# Designing a minibinder against a PAAR domain-containing protein

A phenylalanine on a strand near the end of the target chain is the landmark of this site, with several binder side chains gathered around it. The target is a PAAR domain-containing protein from Pseudoalteromonas, and the binder has 80 residues. All structures here are computed, and the effect of each swap is inferred from those models rather than measured.

Target sequence: MPAISLNKAQTNLHDDYNPATVAAAQNTFKVGGEAVLCVGDVLSVHLHSKDSKLPPHAGQTVTKGAPGFTIGRKAVARVGDVSSCNAKIEDGFAQFIVGNKGGAA

Starting binder: RFRFRASGVTLKELSAFLNAIAEAANAPAMKVEVPEDAENEEVDIDDFELVYEKGLTREKLEKIKRKYIKNPGRLRIIDD

The two are predicted to dock like this:
């Protein structure tokens, strides 16, 4: 089952684009001092790792979360949830697991 | 291990429940914070699990639930 993801979580390297950091938009639910991530939270601007002529990934957002857990009407994001640029969240809080059927990716 | 399902609980109740479990399990890293202006927001969590080193019995978890969840039927403790 996937761990809940928190502010400042990093993504994987995706399609040769560098990892991004995700910023929580909400402060209404914090675990271990960091706000949880939700659908719509913004990824940092990140560049292609090899070809500087390719456009940066900017304005990308988390697009998937746990449909059974919402805060402010936004689904809470977990490790493995995807963004608009196909980055996947890699960091989470391992002690708090949120799934909707046992944590299959 | 226990899984949990919550429906229509406030963030105040959920945070108090989670923090009481963290204290009982000696897991201070799980501390949950909710600001006063968000306390009355109701949430559902269809399926969650807490991972802690000190095992808690079902009896202990039920006591914590009854203390902090005003409508105790809204949070279910599920045996795996």
């Amino acid at each position: 089952m996937p761990a809940i993801s928190l502010n400042k979580a990093q993504t994987n390297l995706h399609d040769d684009y560098n990892p991004a950091t995700v910023a929580a938009a909400q402060n209404t639910f914090k675990v271990g001092g960091e706000a949880v991530l939700c659908v719509g939270d913004v990824l940092s601007v990140h560049l292609h790792s090899k070809d500087s002529k390719l456009p940066p990934h900017a304005g990308q957002t988390v697009t998937k979360g746990a449909p059974g857990f919402t805060i402010g009407r936004k689904a809470v994001a977990r490790v493995g949830d995807v963004s608009s640029c196909n980055a996947k969240i890699e960091d989470g809080f391992a002690q708090f697991i949120v799934g909707n059927k046992g944590g299959a990716a | 291990r226990f899984r949990f399902r919550a429906s229509g609980v406030t963030l105040k109740e959920l945070s108090a429940f989670l923090n009481a479990i963290a204290e009982a399990a000696n897991a201070p890293a799980m501390k949950v914070e909710v600001p006063e202006d968000a306390e009355n927001e109701e949430v559902d969590i269809d399926d969650f699990e807490l991972v802690y080193e000190k095992g808690l019995t079902r009896e202990k978890l039920e006591k914590i639930k009854r203390k902090y969840i005003k409508n105790p039927g809204r949070l279910r403790i599920i045996d795996d």

That landmark is target Phe96, touched by binder Leu18, Phe48 and Leu50. Nearby, binder Leu11, Leu14 and Val32 meet target Phe29, and binder Ile45 meets target Phe69. Binder strands 2 and 4 pair with target strands through backbone hydrogen bonds. Each round makes swaps in the parent, the best binder so far.

## The loops and paired strands

Round 1 swaps Ala29 to Tyr and Glu41 to Pro, and the binder shows a large predicted loss of affinity. In the parent, loop residue Ala29 grazes target Gly32, Phe93 and Gln95, while Glu41 hydrogen-bonds to the backbone of target Gly72. The variant cannot be placed reliably, so crowding by tyrosine and stiffening by proline remain guesses.

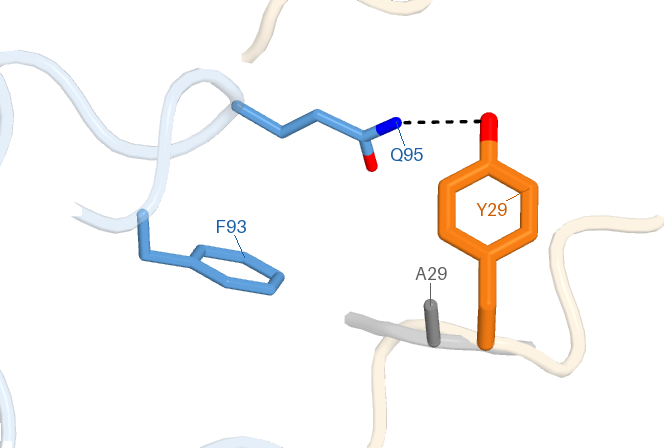
Ala29 to Tyr near target Phe93 and Gln95, with the old side chain gray, the new one orange and target residues blue. Only one of the repeated predictions is pictured each time, with dashes for its possible hydrogen bonds; some don't hold up in repeat predictions, and the text doesn't count them.

Round 2, Ser15 to Ala with Glu49 to Ala, gives a predicted improvement and becomes the parent. Position 15, in helix 1, has no lasting target contact either way, and position 49 keeps its backbone hydrogen bond to target Ile97. These contacts do not explain the gain, though alanine generally favors helices.

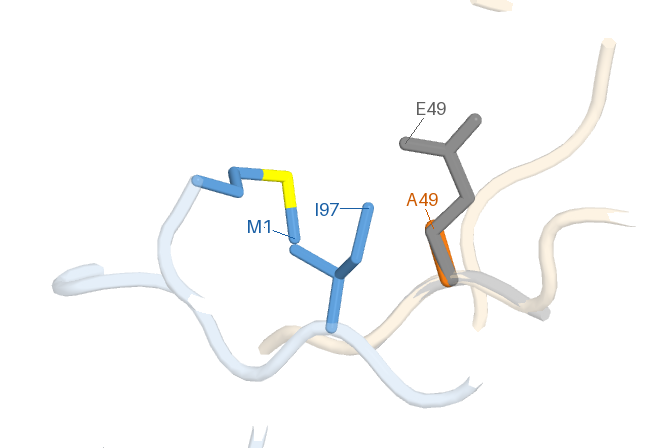
Glu49 to Ala beside target Met1 and Ile97.

In round 3, Asp47 to Asn with Phe48 to Tyr sharply reduces predicted affinity. The parent's Asp47 bonds backbone to backbone with target Gly99 and touches target Lys101, while Phe48 lies against target Phe96. No dependable complex emerges. Losing a charge near lysine could matter, as could adding a hydroxyl to a nonpolar contact.

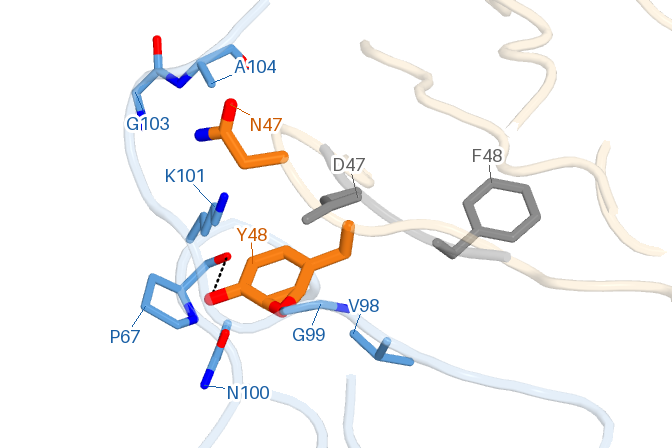
Asp47 to Asn and Phe48 to Tyr near target Pro67, Val98, Gly99 and Lys101.

Round 4 introduces Glu33 to Asp and Phe48 to Tyr, which is expected to lower binding greatly. Glu33 in strand 2 pairs with target Lys30 through its backbone, and the variant again has no reliable placement. The recurring tyrosine is a suspect, although aspartate also suits strands poorly.

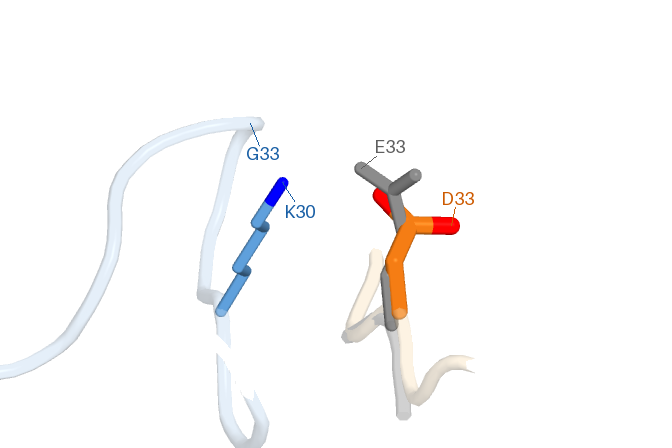
Glu33 to Asp beside target Lys30 and Gly33.

Round 5 combines Ala16 to Ser, Pro35 to Ala and Asp47 to Glu; predicted affinity rises, and all three carry forward. Unlike proline, Ala35 has a backbone NH, and it gains a backbone hydrogen bond with target Thr28. The longer Glu47 reaches target Met1 instead of Lys101, keeping the Gly99 bond, while Ser16 stays off the interface. Binder Leu14 now meets target Phe69, and binder Asp44 takes over from Asp46 in bonding to target Gly68. No single swap can be credited.

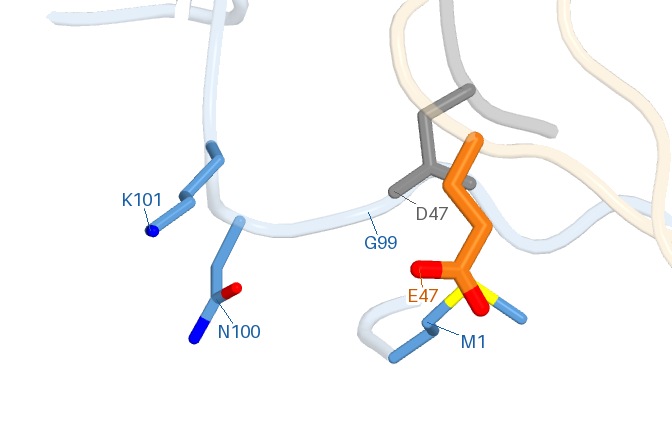
Asp47 to Glu among target Met1, Gly99, Asn100 and Lys101.

## Helix 1 and the flanking loops

Round 6, with Leu11 to Ile, Leu14 to Ala and Ala38 to Leu, yields a severely compromised binder in the prediction. Ile11 still touches target Phe29, and Leu38 settles against target Thr28, but Ala14 no longer reaches target Phe69. Binder Glu41 and Asp44 also lose contacts. Shortening the helix side chain may loosen this hydrophobic patch.

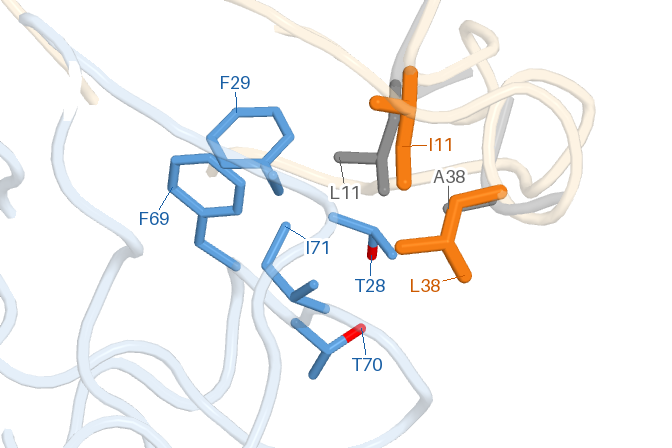
Leu11 to Ile and Ala38 to Leu near target Thr28, Phe29, Phe69 and Ile71.

In round 7, Lys31 to Arg with Glu33 to Leu is about neutral for predicted affinity, so the parent stays. The positions retain their backbone hydrogen bonds to target Gly32 and Lys30, respectively. Such bonds need no particular side chain, which probably explains the tolerance.

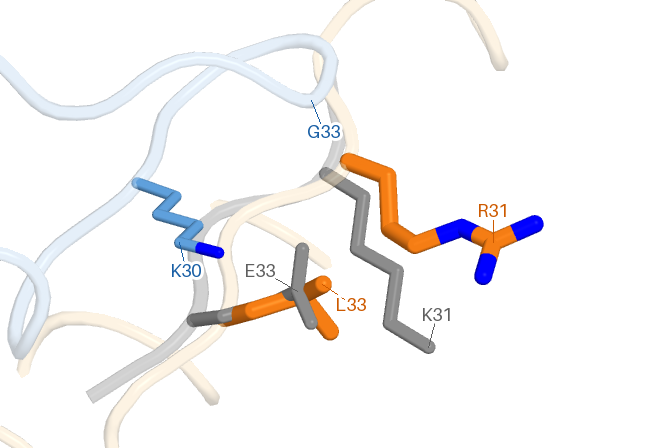
Lys31 to Arg and Glu33 to Leu beside target Lys30 and Gly33.

Round 8 introduces Glu41 to Ala and Asp46 to Glu, leaving predicted binding roughly intact. Alanine gives up hydrogen bonds to target Thr70, Gly72 and Arg73, along with contact to target Ile71. Glu46 touches target Asn100 and bonds to the backbone of target Lys101, which aspartate only touched. Either the Glu41 network adds little or the new contacts compensate.

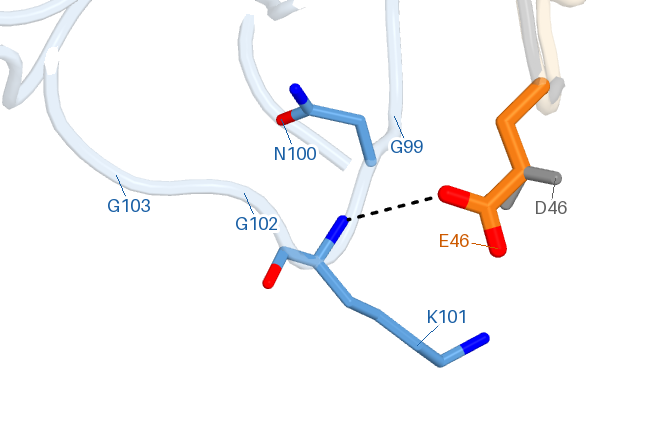
Asp46 to Glu beside target Gly99 through Gly103.

## Strand 4 and its approach

Round 9 swaps Asp46 to Tyr and Phe48 to Tyr, and the binder shows a predicted loss of affinity. Tyr46 shifts from target Lys101 to Asn100. Tyr48 keeps target Phe96 but loses Val98, suggesting that a hydroxyl fits poorly in this nonpolar spot.

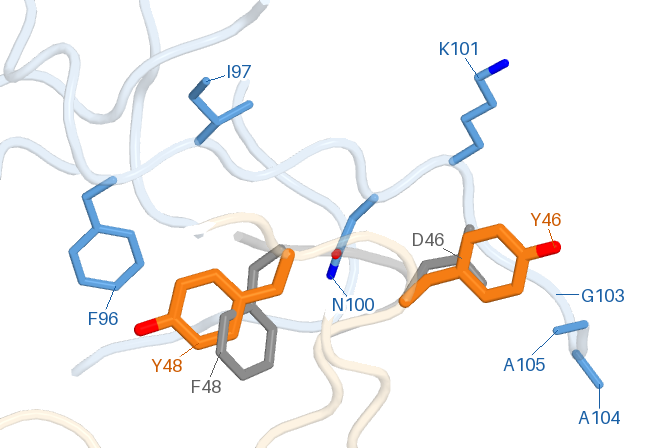
Asp46 to Tyr and Phe48 to Tyr near target Phe96, Ile97, Asn100 and Lys101.

Round 10, with Asp37 to Glu, Phe48 to Asn and Val51 to Leu, is modelled as a much poorer binder. Position 37 still only grazes target Thr28. Asn48 abandons target Phe96 and Val98 for a backbone bond with Gly99, and Leu51 replaces Ala49 as the backbone partner of target Ile97. The strand appears to slip out of register, perhaps for lack of its aromatic anchor.

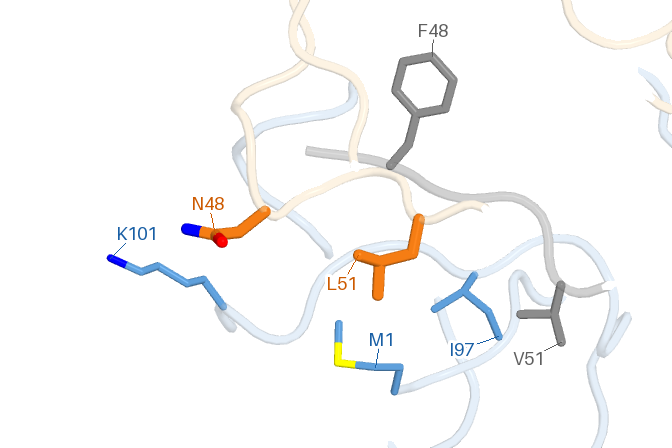
Phe48 to Asn and Val51 to Leu near target Met1, Ile97 and Lys101, with the old binder laid onto the new pose.

## Contacts around the target's Gly68 to Arg73 loop

In round 11, Glu33 to Tyr, Glu41 to Ile and Asp44 to Glu together reduce predicted affinity. Tyr33 adds side-chain contact with target Lys30, but Ile41 leaves the target loop. In strand 3, Glu44 keeps the backbone bond to target Phe69 and loses the one to Gly68. Since Ala41 was tolerated in round 8, the missing Glu41 contacts are an incomplete explanation.

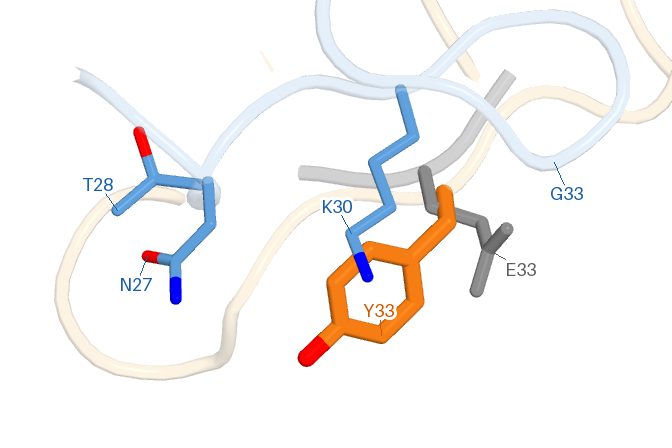
Glu33 to Tyr near target Asn27, Thr28, Lys30 and Gly33.

Round 12 introduces Ala35 to Val, Glu41 to Phe and Phe48 to Leu, which is expected to lower binding steeply. Val35 preserves the contacts with target Thr28. Phe41 rests against target Ile71 and Gly72 without hydrogen bonds, and Leu48 touches target Phe96 but not Val98. Being hydrophobic may not be enough at position 48.

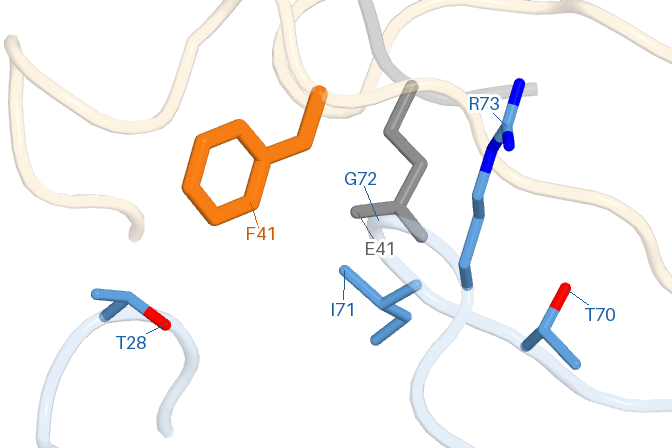
Glu41 to Phe near target Thr28 and Thr70 through Arg73.

Round 13 swaps Leu14 to Val and Ala49 to Gly, and predicted affinity falls. Valine, like alanine earlier, misses target Phe69. Gly49 keeps its backbone bond to target Ile97 but has no side chain to lean on it, and binder Asp44 loses its bonds to target Gly68 and Phe69. Valine is also a weak helix former and glycine a weak strand former.

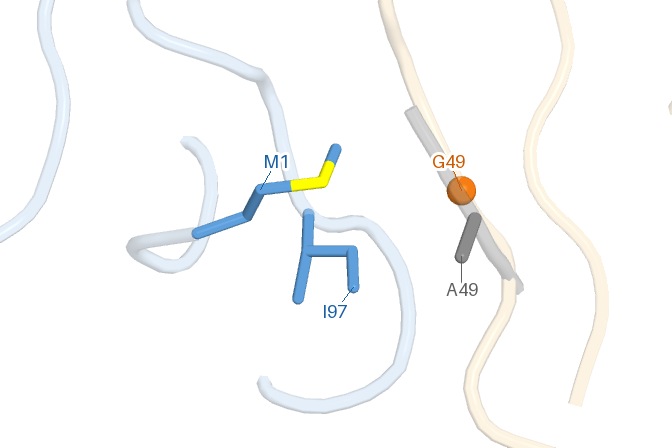
Ala49 to Gly beside target Met1 and Ile97.

Round 14, Ala38 to Pro with Glu41 to Arg, gives a weaker predicted binder. Pro38 loses a faint contact with target Thr28, and Arg41 merely skims target Thr28, Ile71 and Gly72. Arginine's side chain cannot accept hydrogen bonds as glutamate's does, and proline may reshape the loop.

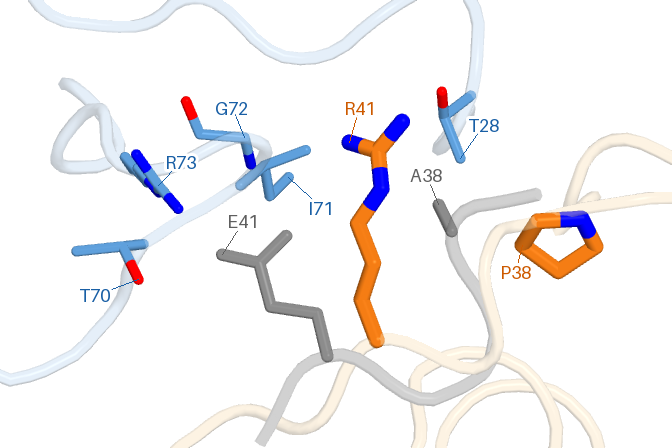
Ala38 to Pro and Glu41 to Arg near target Thr28 and Thr70 through Arg73.

In round 15, Leu11 to Glu with Asp46 to Thr has little effect on predicted affinity, and the parent remains. Glu11 still touches target Phe29, perhaps through its nonpolar stem. Thr46 keeps target Lys101 and adds Gly102 and a backbone bond with Gly68. This may offset other losses, including binder Leu14's contact with target Phe69.

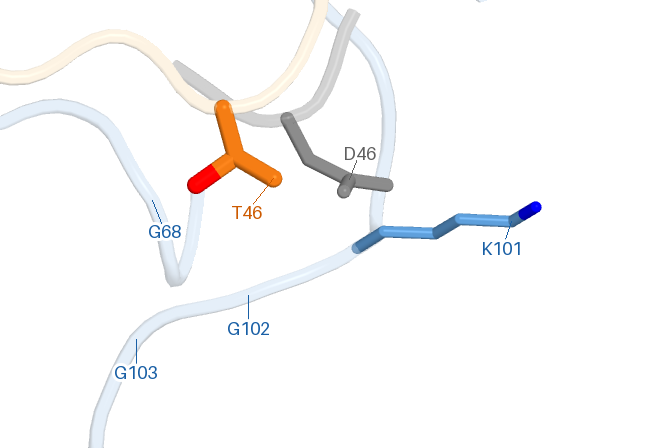
Asp46 to Thr near target Gly68, Lys101, Gly102 and Gly103.

## Around target Phe96 and Phe69

Round 16 introduces Leu18 to Met and Phe48 to Asn, and computed binding drops heavily. Both original side chains contact target Phe96, and the variant finds no convincing pose. Methionine remains hydrophobic, so the small, polar asparagine is the likelier cause.

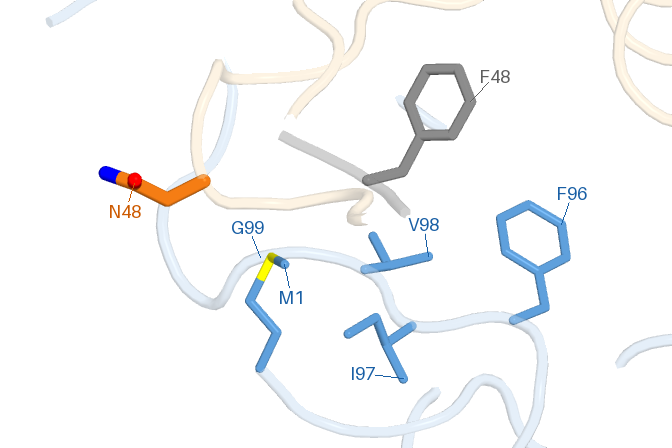
Phe48 to Asn near target Met1 and Phe96 through Gly99, with the variant laid onto the earlier design's pose.

Round 17 swaps Glu33 to Lys and Glu41 to Gln, with essentially no change in predicted affinity and no new parent. Lys33 holds the backbone bond to target Lys30 despite the reversed charge. Gln41 only brushes target Thr70, Ile71 and Gly72, again suggesting that glutamate's hydrogen bonds are dispensable.

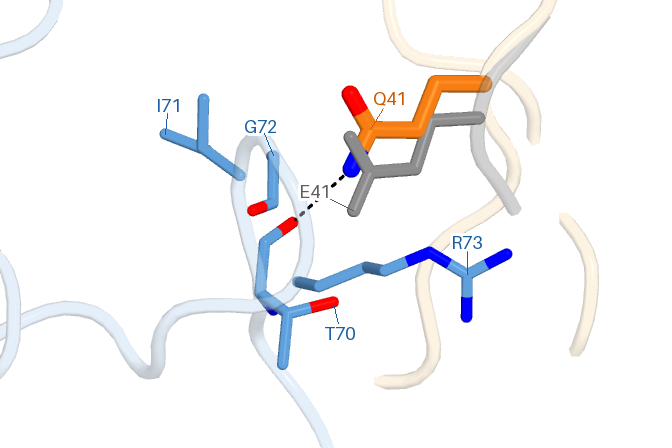
Glu41 to Gln beside target Thr70 through Arg73.

Round 18, Ile45 to Leu with Leu50 to Phe, is modelled as an improved binder and becomes the parent. Where isoleucine touched only target Phe69, Leu45 bridges Phe69 and Phe96. Phe50 keeps the Phe96 contact, now with an aromatic ring, and binder Leu11 and Val43 gain target Ile71 and Thr70, respectively. The pair probably fills the hydrophobic patch more snugly.

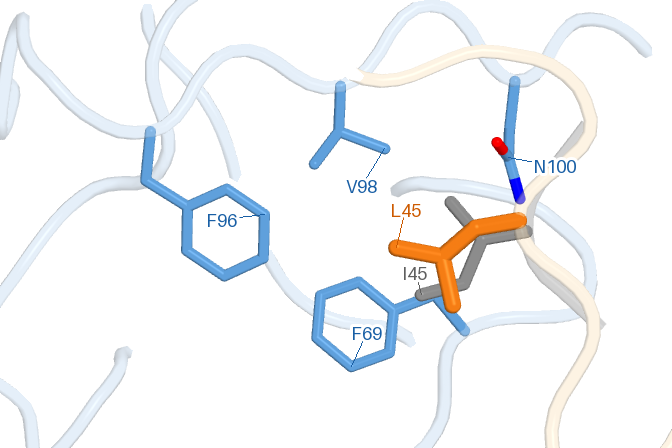
Ile45 to Leu among target Phe69, Phe96, Val98 and Asn100.

In round 19, Glu33 to Lys, Leu45 to Arg and Asp46 to Glu greatly reduce predicted affinity. Lys33 keeps its backbone bond, and Glu46 moves from target Asn100 toward Gly68, Phe69 and Val98. Arg45 leaves both target phenylalanines and just grazes Gly68. Lys33 and Glu46 were tolerated on the previous parent, which points to the charge at position 45.

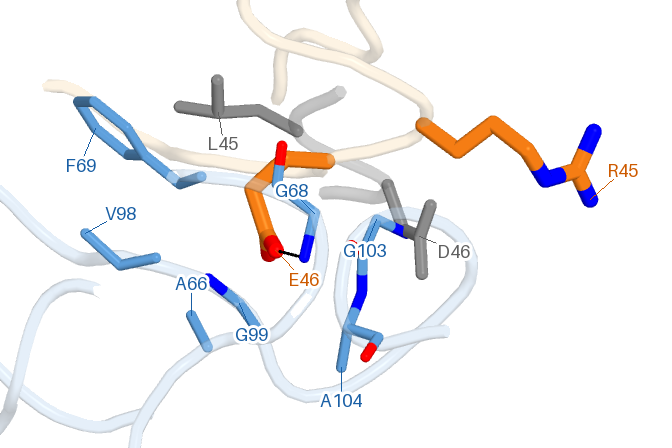
Leu45 to Arg and Asp46 to Glu near target Gly68, Phe69, Val98 and Gly99.

## The interface as a whole

The best design comes from round 18 and carries Ala15, Ser16, Ala35, Leu45, Glu47, Ala49 and Phe50. Its modelled interface is confident, and it is predicted to bind far better than the starting design.

Final binder: RFRFRASGVTLKELASFLNAIAEAANAPAMKVEVAEDAENEEVDLDEFAFVYEKGLTREKLEKIKRKYIKNPGRLRIIDD

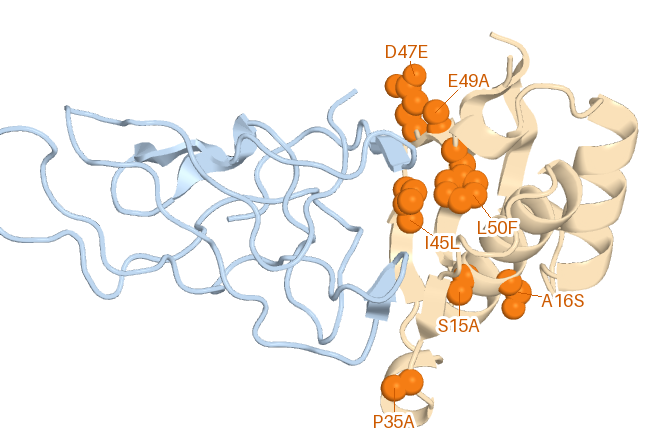
The whole final complex, with the target pale blue, the binder pale orange and side chains that differ from the start as orange spheres.

The predictions favor hydrophobic cover over target Phe29, Phe69, Phe96 and Val98. That means binder Phe48 against target Phe96 and Val98, Leu45 between target Phe69 and Phe96, Phe50 and Leu18 beside target Phe96, and a full-length leucine at binder position 14. Every variant replacing Phe48 fares worse, though always alongside other swaps.

They also favor continuous backbone pairing: binder positions 31, 33 and 35 with target Gly32, Lys30 and Thr28; position 44 with target Gly68 and Phe69; and positions 47, 49 and 51 with target Gly99, Ile97 and Gln95. Alanine suits binder positions 35 and 49, while 11, 31, 33 and 46 allow some variety. Binder position 41 accommodates glutamate, glutamine or alanine, whereas variants with proline, isoleucine, phenylalanine or arginine there all decline. The models argue against tyrosine or smaller residues at 48, arginine at 45, shorter side chains at 14, and glycine at 49.